# Editing a minibinder against a Rhodobacterales polyketide cyclase family protein

A tryptophan on a loop, followed by a glycine, an isoleucine and a methionine, is the most distinctive residue of this aromatic-rich site. The target is a polyketide cyclase/dehydrase/lipid transport protein from Rhodobacterales, and the binder is a helical minibinder of 92 residues. All structures and binding outcomes here are computed predictions, and none is measured experimentally.

Target sequence: MPTELTVSAHYSRSADAVFADAICFAAMAEATRGVAVYKDMPQGSMEEGRTYTLNVTVWGIMRNPNYQVHVERVDPVARTAQSREFGWMIRQWDHTLTVTPDGEGCVWTDRIVIDCSWATGYMSWVAKVLYRTRHRNRQGQDINAHLRRV

Starting binder: MTRDERIERARRRFDETAARRPPGAPPSPQYKAELRADFFAFVLIANPINDEARIERAVELILDQSADDDTSDDELARRRRRLLALLRERLR

Computed backbone of the complex, before any changes:
């Protein structure tokens, strides 16, 4: 049975700036440091309607050399991006991210629908760790704006 | 034993441990660690990157993901030793 999880994080930067980084491949690769390594990452940003093949290894032990990301939606007005992702052990990984203004900053929310067959419960927990770590890494890079919010 | 047979055995071990899930309150740290070890053994067999560092990395991941804030260093060391032994046994 598929399951759904939601992860949210606050950023001290504008929603437009955070959304631009959220769909940028280089920013995504940097944000996964300590969790995942991407090889031969595409240049630029996610484009609606495109399918990307990524070579990713998670935690140095889960190799996904043909990880596919089909970008269903990129809406800069709604600051929403939606993708369907496929890889080793993954039957369904539907990811919707939305960046919403909140005062002088914003809130980034990830909603993920996951089906990894018998491993869905564990992979949902893995996803929670992955998305939270990516947020923690990104928030560390925004130190000047973060200090204004403390 | 073939790779496919090792993969299927690892999958069955995960299923057997999951079927033993205690009802009621949150699962014990021991049950959680065993279930995660079965999962990572499956990962190591079915998605091979060939070195001993993968076993140690898997153990550290399990410890980081199952320990709470008040787990002592001594308790972590005991769990690490148990997980290493468990994973090595599962990988045979």

Each variant is built on the working design, meaning the best so far, and compared with it. Edited residues always belong to the binder.

## Variant 1

The edits are Leu35 to Phe and Phe40 to Tyr in helix 2, and Arg57 to Phe in helix 3. The starting binder has no reliable placement on the target, so its contacts are unknown. Once these edits are introduced, it becomes a weaker binder in the prediction. Its placement remains uncertain, leaving the decline unexplained.

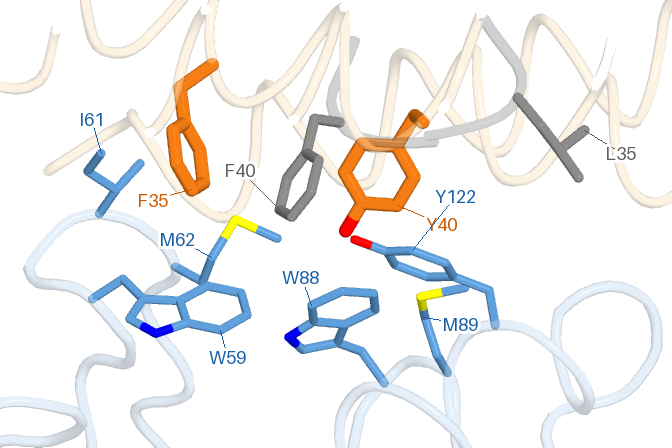
Phe40 to Tyr and Leu35 to Phe, with old side chains gray, new ones orange, and target residues including Trp59, Met62 and Tyr122 blue. Each close-up shows one of several predicted models, with close polar atoms joined by dashes; the text follows the consensus of the predictions, so the two can differ.

## Variant 2

The edit is Val43 to Leu in helix 2, whose partners are unknown. With this longer side chain, the binder ends up with worse predicted binding. No dependable complex emerges to show why.

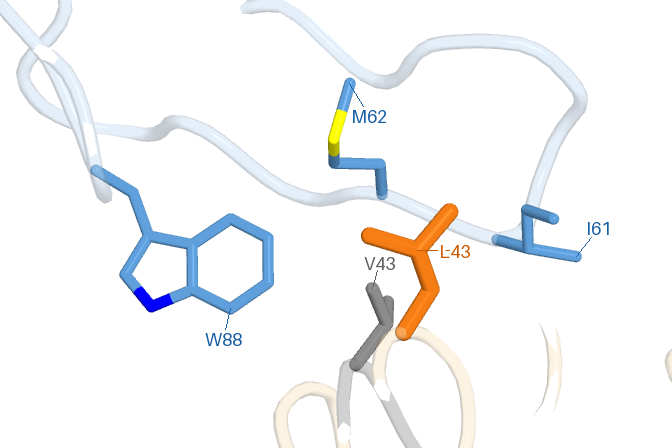
Val43 to Leu, with target Ile61, Met62 and Trp88.

## Variant 3

Now, when it comes to Val43 to Met, a more flexible replacement, modelled binding gets worse. Contacts again cannot be assigned. Both Leu and Met reach farther than Val, so the position may prefer a compact side chain.

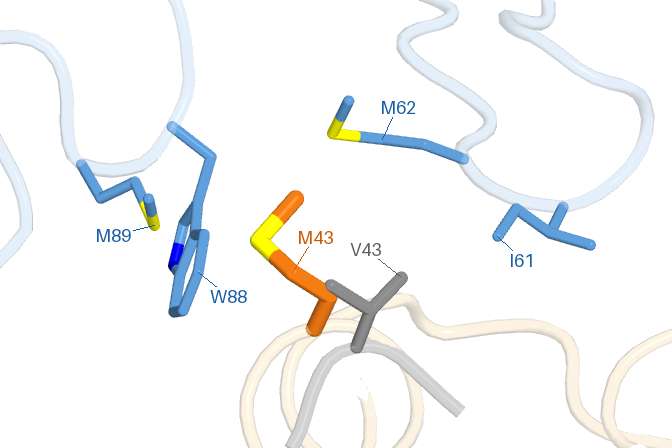
Val43 to Met, with target Ile61, Met62, Trp88 and Met89.

## Variant 4

Phe42 to Tyr adds a hydroxyl to a helix 2 ring with no established partners. Binding is expected to decrease relative to the working design. The structure is too uncertain to suggest a cause, and the starting sequence stays in place.

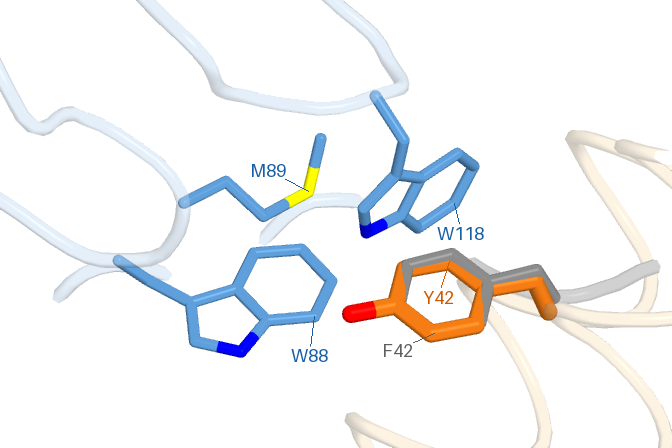
Phe42 to Tyr, with target Trp88, Met89 and Trp118.

## Variant 5

Arg36 to Asn replaces a long, charged helix 2 side chain, its contacts unknown, with a short amide. In the prediction, this edit appears to boost binding. The binder now takes a definite position, with Asn36 hydrogen bonding to target Tyr122. A small neutral group probably fits this aromatic surface more easily than arginine does. Asn36 is carried forward.

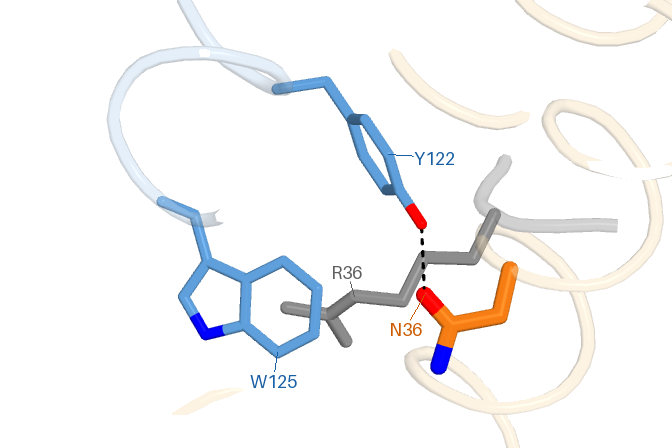
Arg36 to Asn, with target Tyr122 and Trp125.

## Variant 6

The edits are Lys32 to Leu in helix 2, Asn47 to Arg in the following loop, and Gln65 to Tyr in helix 3. Lys32 has no lasting partner, Asn47 hydrogen bonds to the target's Arg63 backbone and rests on its Trp88, and Gln65 grazes target Trp59. Once the edits are introduced, the design becomes a weaker predicted binder. It no longer docks reliably. Losing the Asn47 contacts may contribute, but no edit is isolated.

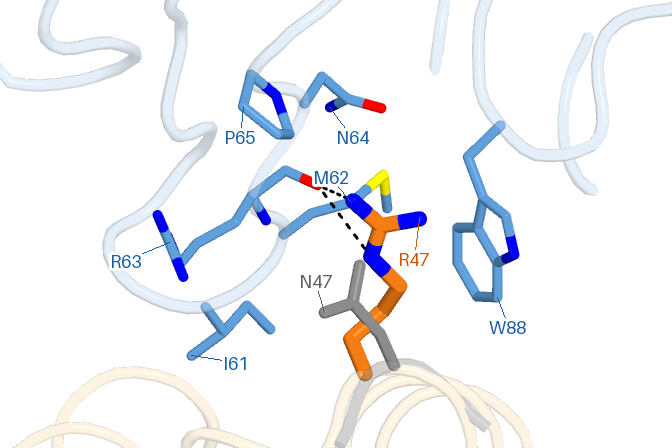
Asn47 to Arg, with target residues including Arg63 and Trp88.

## Variant 7

This variant combines Phe14 to Leu in helix 1 with Asn36 to Gln and Leu44 to Thr in helix 2. Phe14 lies against target Trp118 and Tyr122, Asn36 bonds to that tyrosine, and Leu44 meets target Ile61. As for this combination, the modelled binder ends up binding worse. Its position becomes uncertain, perhaps because nonpolar surface shrinks or the longer amide misplaces the hydrogen bond.

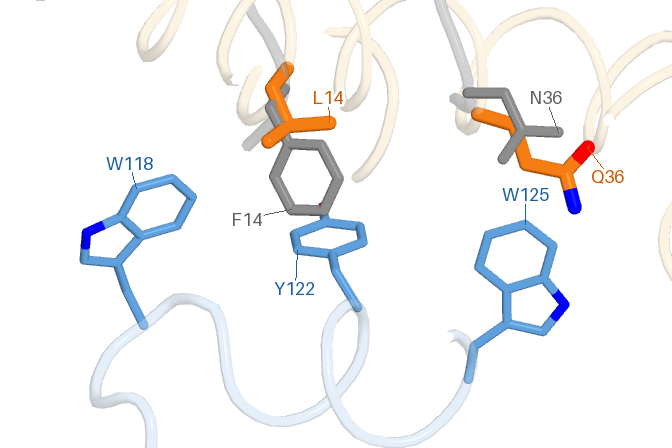
Phe14 to Leu and Asn36 to Gln, with target Trp118, Tyr122 and Trp125.

## Variant 8

Lys32 to Leu and Gln65 to Tyr return, joined by Ile62 to Val in helix 3. Neither Lys32 nor Ile62 consistently touches the target, and Gln65 only brushes its Trp59. When it comes to this set, predicted binding gets far better.

Val62 packs against target Trp59 and Trp125, while Tyr65 covers both along with target Val35 and Val129. Leu32 finds no regular partner. Binder Ala58 reaches target Trp59, and the binder's loop shifts: the Pro48 backbone replaces Asn47 in bonding to target Arg63, and Ile49 moves onto target Ile61. Helix 3 may now sit more snugly against the tryptophans, though this variant cannot divide the credit. All three edits are carried forward.

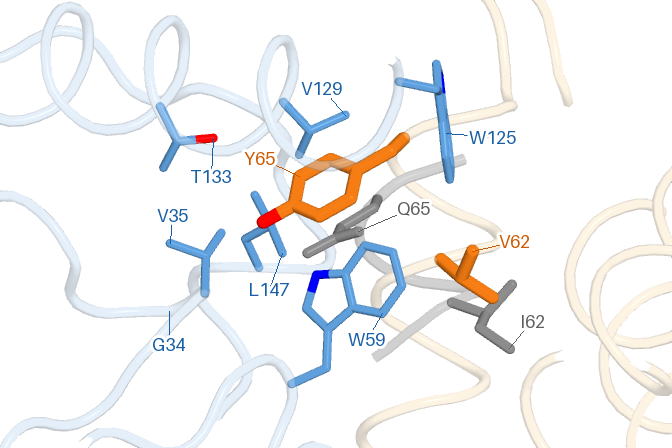
Gln65 to Tyr and Ile62 to Val, with target residues including Val35, Trp59, Trp125 and Val129.

## Variant 9

The edits are Arg11 to Lys, Ala58 to Tyr and Leu76 to Tyr, in helices 1, 3 and 4. Arg11 touches target Trp118, Ala58 target Trp59 and Ile61, and Leu76 target His146. Binding is expected to decrease sharply relative to the working design. Lys11 and Tyr58 keep the same partners, while Tyr76 loses its contact. Crowding by a large ring at position 58 is one possible cause among the three edits.

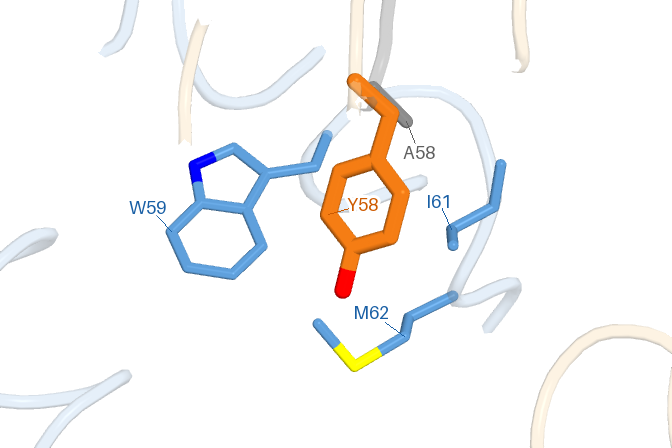
Ala58 to Tyr, with target Trp59, Ile61 and Met62.

## Variant 10

Ala46 to Glu changes a helix 2 residue resting on target Trp88. By the calculation, the edit appears to be neutral. Glu46 keeps that contact and adds a hydrogen bond to the same tryptophan, a gain perhaps offset by the cost of stripping water from a carboxylate. Ala46 stays.

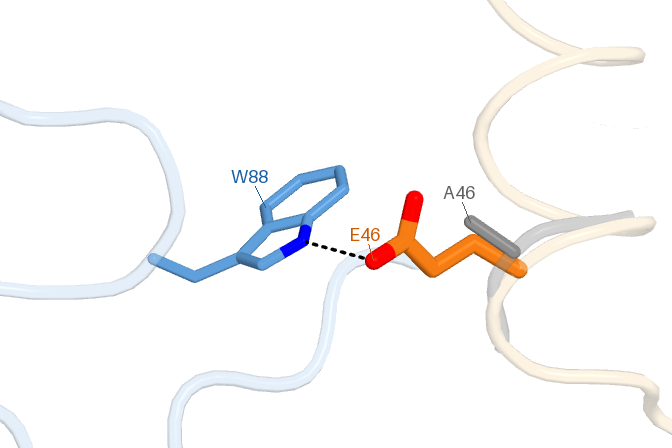
Ala46 to Glu, with target Trp88.

## Variant 11

Ile49 to Leu in the loop accompanies Leu61 to Tyr and Asp64 to Ser in helix 3. The old residues touch target Ile61, Trp59 and Asn144, respectively. Once these edits are introduced, the design is predicted to become a far weaker binder.

Leu49 moves to target Arg63 and Pro65, Tyr61 meets target Trp59 and Gly60, and Ser64 disengages. The loop gains hydrogen bonds, but binder Ala58 leaves target Trp59 and Val62 leaves target Trp125. The new bonds apparently cannot make up for the disturbed packing.

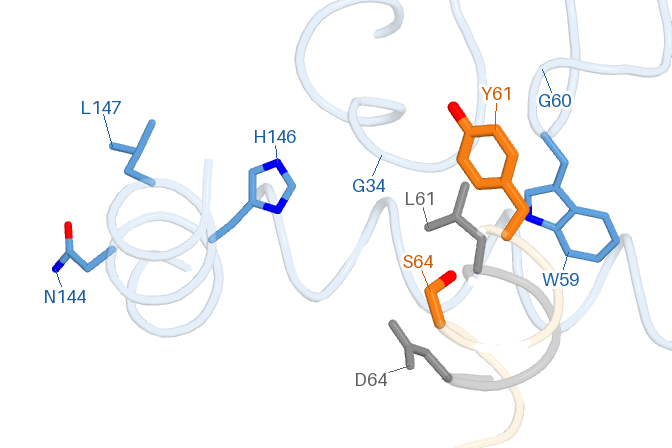
Leu61 to Tyr and Asp64 to Ser, with target residues including Trp59, Gly60 and Asn144.

## Variant 12

Phe39 to Leu removes a helix 2 ring nestled among target Met62, Met89, Trp118 and Tyr122. As for this edit, the binder ends up binding far worse in the prediction. Leu39 reaches only Tyr122, and binder Phe42, Ala46 and Pro48 also lose contacts. The ring probably fills a hydrophobic pocket and steadies its neighbours, so Phe39 stays.

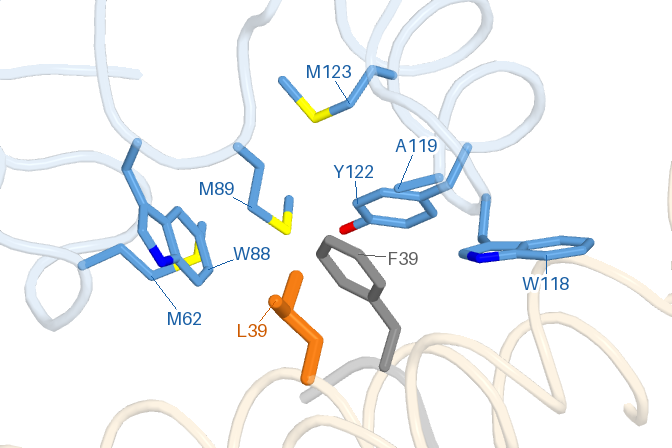
Phe39 to Leu, with target residues including Met62, Met89, Trp118 and Tyr122.

## Variant 13

Tyr65 to Gln restores the original residue where the ring lies against target Val35, Trp59, Trp125 and Val129. When it comes to this reversal, computed binding gets better. Gln65 hydrogen bonds to the target's Gly34 backbone and Trp59, and touches its Thr133. Binder Leu32 and Asn36 now reach target Trp125, and Phe40 reaches target Met62.

Glutamine hardly engaged before Leu32 and Val62 arrived, so its bonds probably depend on how the helices sit. The gain in variant 8 evidently does not require tyrosine. Gln65 is carried forward.

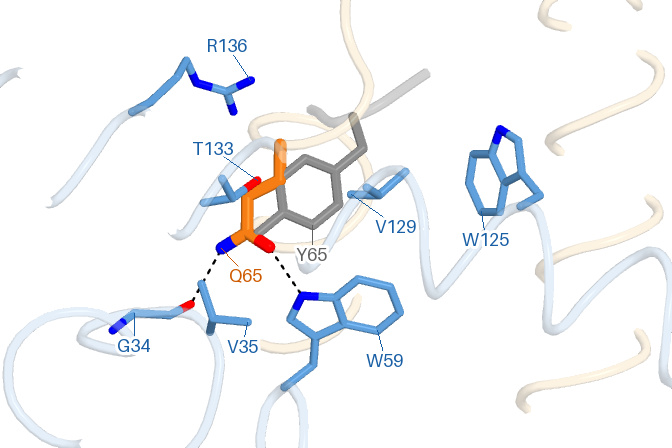
Tyr65 to Gln, with target residues including Gly34, Trp59 and Thr133.

## Variant 14

The edits are Phe14 to Ala, Leu32 to Val and Val62 to Ala. Phe14 touches target Trp118 and Tyr122, Leu32 target Trp125, and Val62 target Trp59 and Trp125. With all three shortened, binding is expected to decrease. Ala14 keeps only Tyr122, Ala62 keeps only Trp59, and Val32 has no stable partner. Binder Asn36 also loses its hydrogen bond. Thinner coverage of the tryptophans is a likely cause.

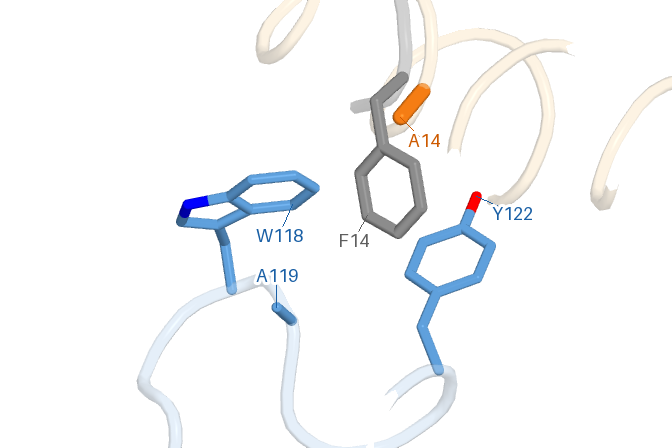
Phe14 to Ala, with target Trp118, Ala119 and Tyr122.

## Variant 15

Arg11 to Phe, Asn47 to His and Ala58 to Asn come together. Arg11 leans on target Trp118, Asn47 skims target Arg63 and Trp88, and Ala58 sits against target Trp59 and Ile61. In the prediction, the set appears to compromise binding severely. No trustworthy placement remains to explain this. As in variant 9, enlarging Ala58 is a suspect, but it is not isolated.

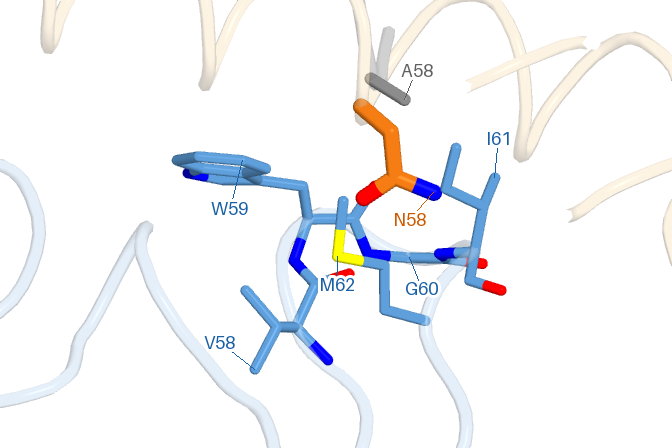
Ala58 to Asn, with the variant laid onto the earlier design's pose beside target residues including Trp59, Gly60 and Ile61.

## Variant 16

Phe42 to Ser removes a ring touching target Trp88, Met89 and Trp118. Once serine is introduced, the design becomes a weaker binder in the model. Ser42 scarcely reaches Trp118, and new contacts from binder Phe39 and Gln65 do not compensate. Since Tyr also fares worse here, the position seems to prefer a wholly nonpolar ring.

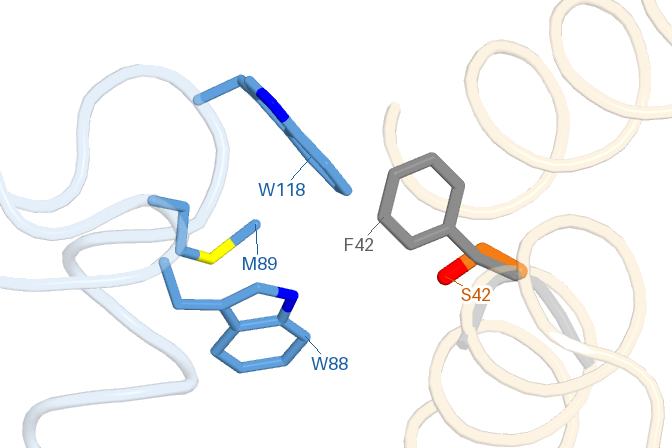
Phe42 to Ser, with target Trp88, Met89 and Trp118.

## Variant 17

Phe39 to Leu recurs, now alongside Gln65, with the ring touching target Met62, Met89, Trp118, Tyr122 and Met123. The binder ends up with far worse predicted binding. Leu39 keeps Met62 and Tyr122 and gains target Trp88, but loses the rest. In both backgrounds, leucine seems too small for the pocket.

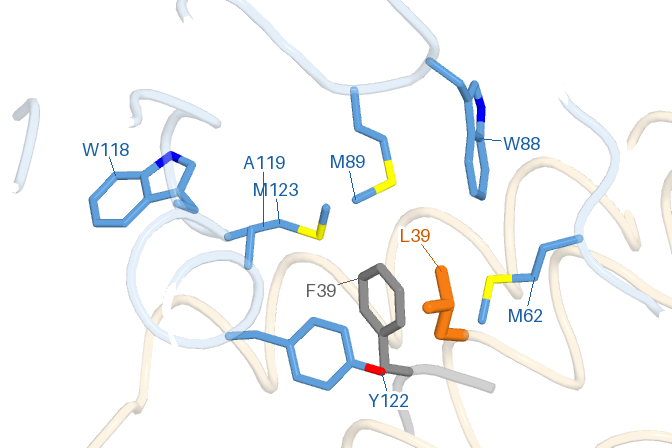
Phe39 to Leu, with target residues including Met62, Trp88, Tyr122 and Met123.

## Variant 18

Leu32 to Val alone shortens a side chain touching target Trp125. When it comes to this edit, predicted binding stays about where it was. Val32 and binder Asn36 lose Trp125, and Phe40 loses target Met62, so these contacts seem dispensable. The decline in variant 14 therefore more likely involves Ala14, Ala62 or both. Leu32 stays.

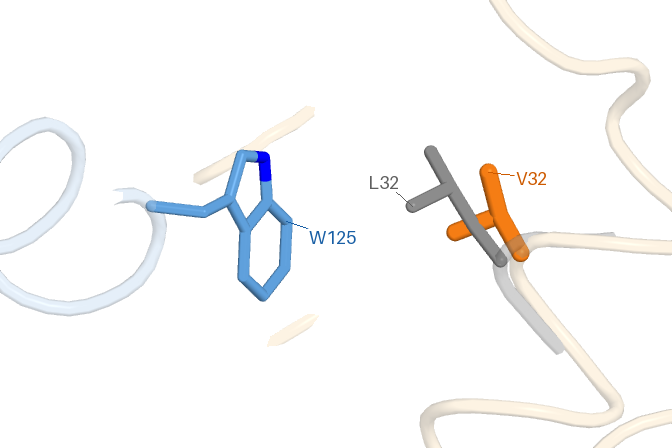
Leu32 to Val, with target Trp125.

## The final design

Variant 13 is the overall best and is predicted to bind far better than the start, with a confidently modelled interface. It carries Lys32 to Leu, Arg36 to Asn and Ile62 to Val.

Final sequence: MTRDERIERARRRFDETAARRPPGAPPSPQYLAELNADFFAFVLIANPINDEARIERAVELVLDQSADDDTSDDELARRRRRLLALLRERLR

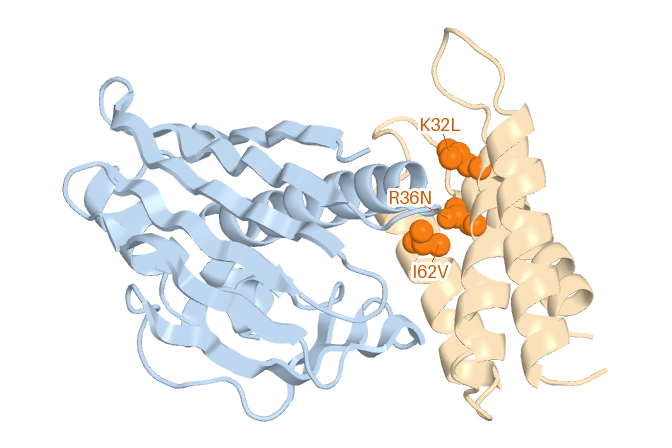
The whole final complex, with the target pale blue, the binder pale orange, and side chains that differ from the start as orange spheres.

## What this target wants from a binder

The predictions favor a nonpolar helix 2 face against the target's methionines and aromatic rings. The clearest preferences are binder Phe39, in the pocket lined by target Met62, Met89, Trp118, Tyr122 and Met123, and Phe42 beside it. Compact Val43 suits this face, and Phe14 probably helps cover target Trp118 and Tyr122.

Around target Trp59, the predictions favor modest aliphatic side chains such as binder Ala58, Leu61 and Val62, although that evidence comes from combined edits. Neutral amides suit the polar contacts, with Asn36 bonding to target Tyr122 and Gln65 to target Gly34 and Trp59. Binder position 32 tolerates Val, and position 46 tolerates Glu.

The predictions argue against shrinking the central phenylalanines, making position 42 polar, lengthening position 43 and, less certainly, enlarging position 58. Added hydrogen bonds do not reliably improve modelled binding, especially when packing against the target's tryptophans is lost along the way.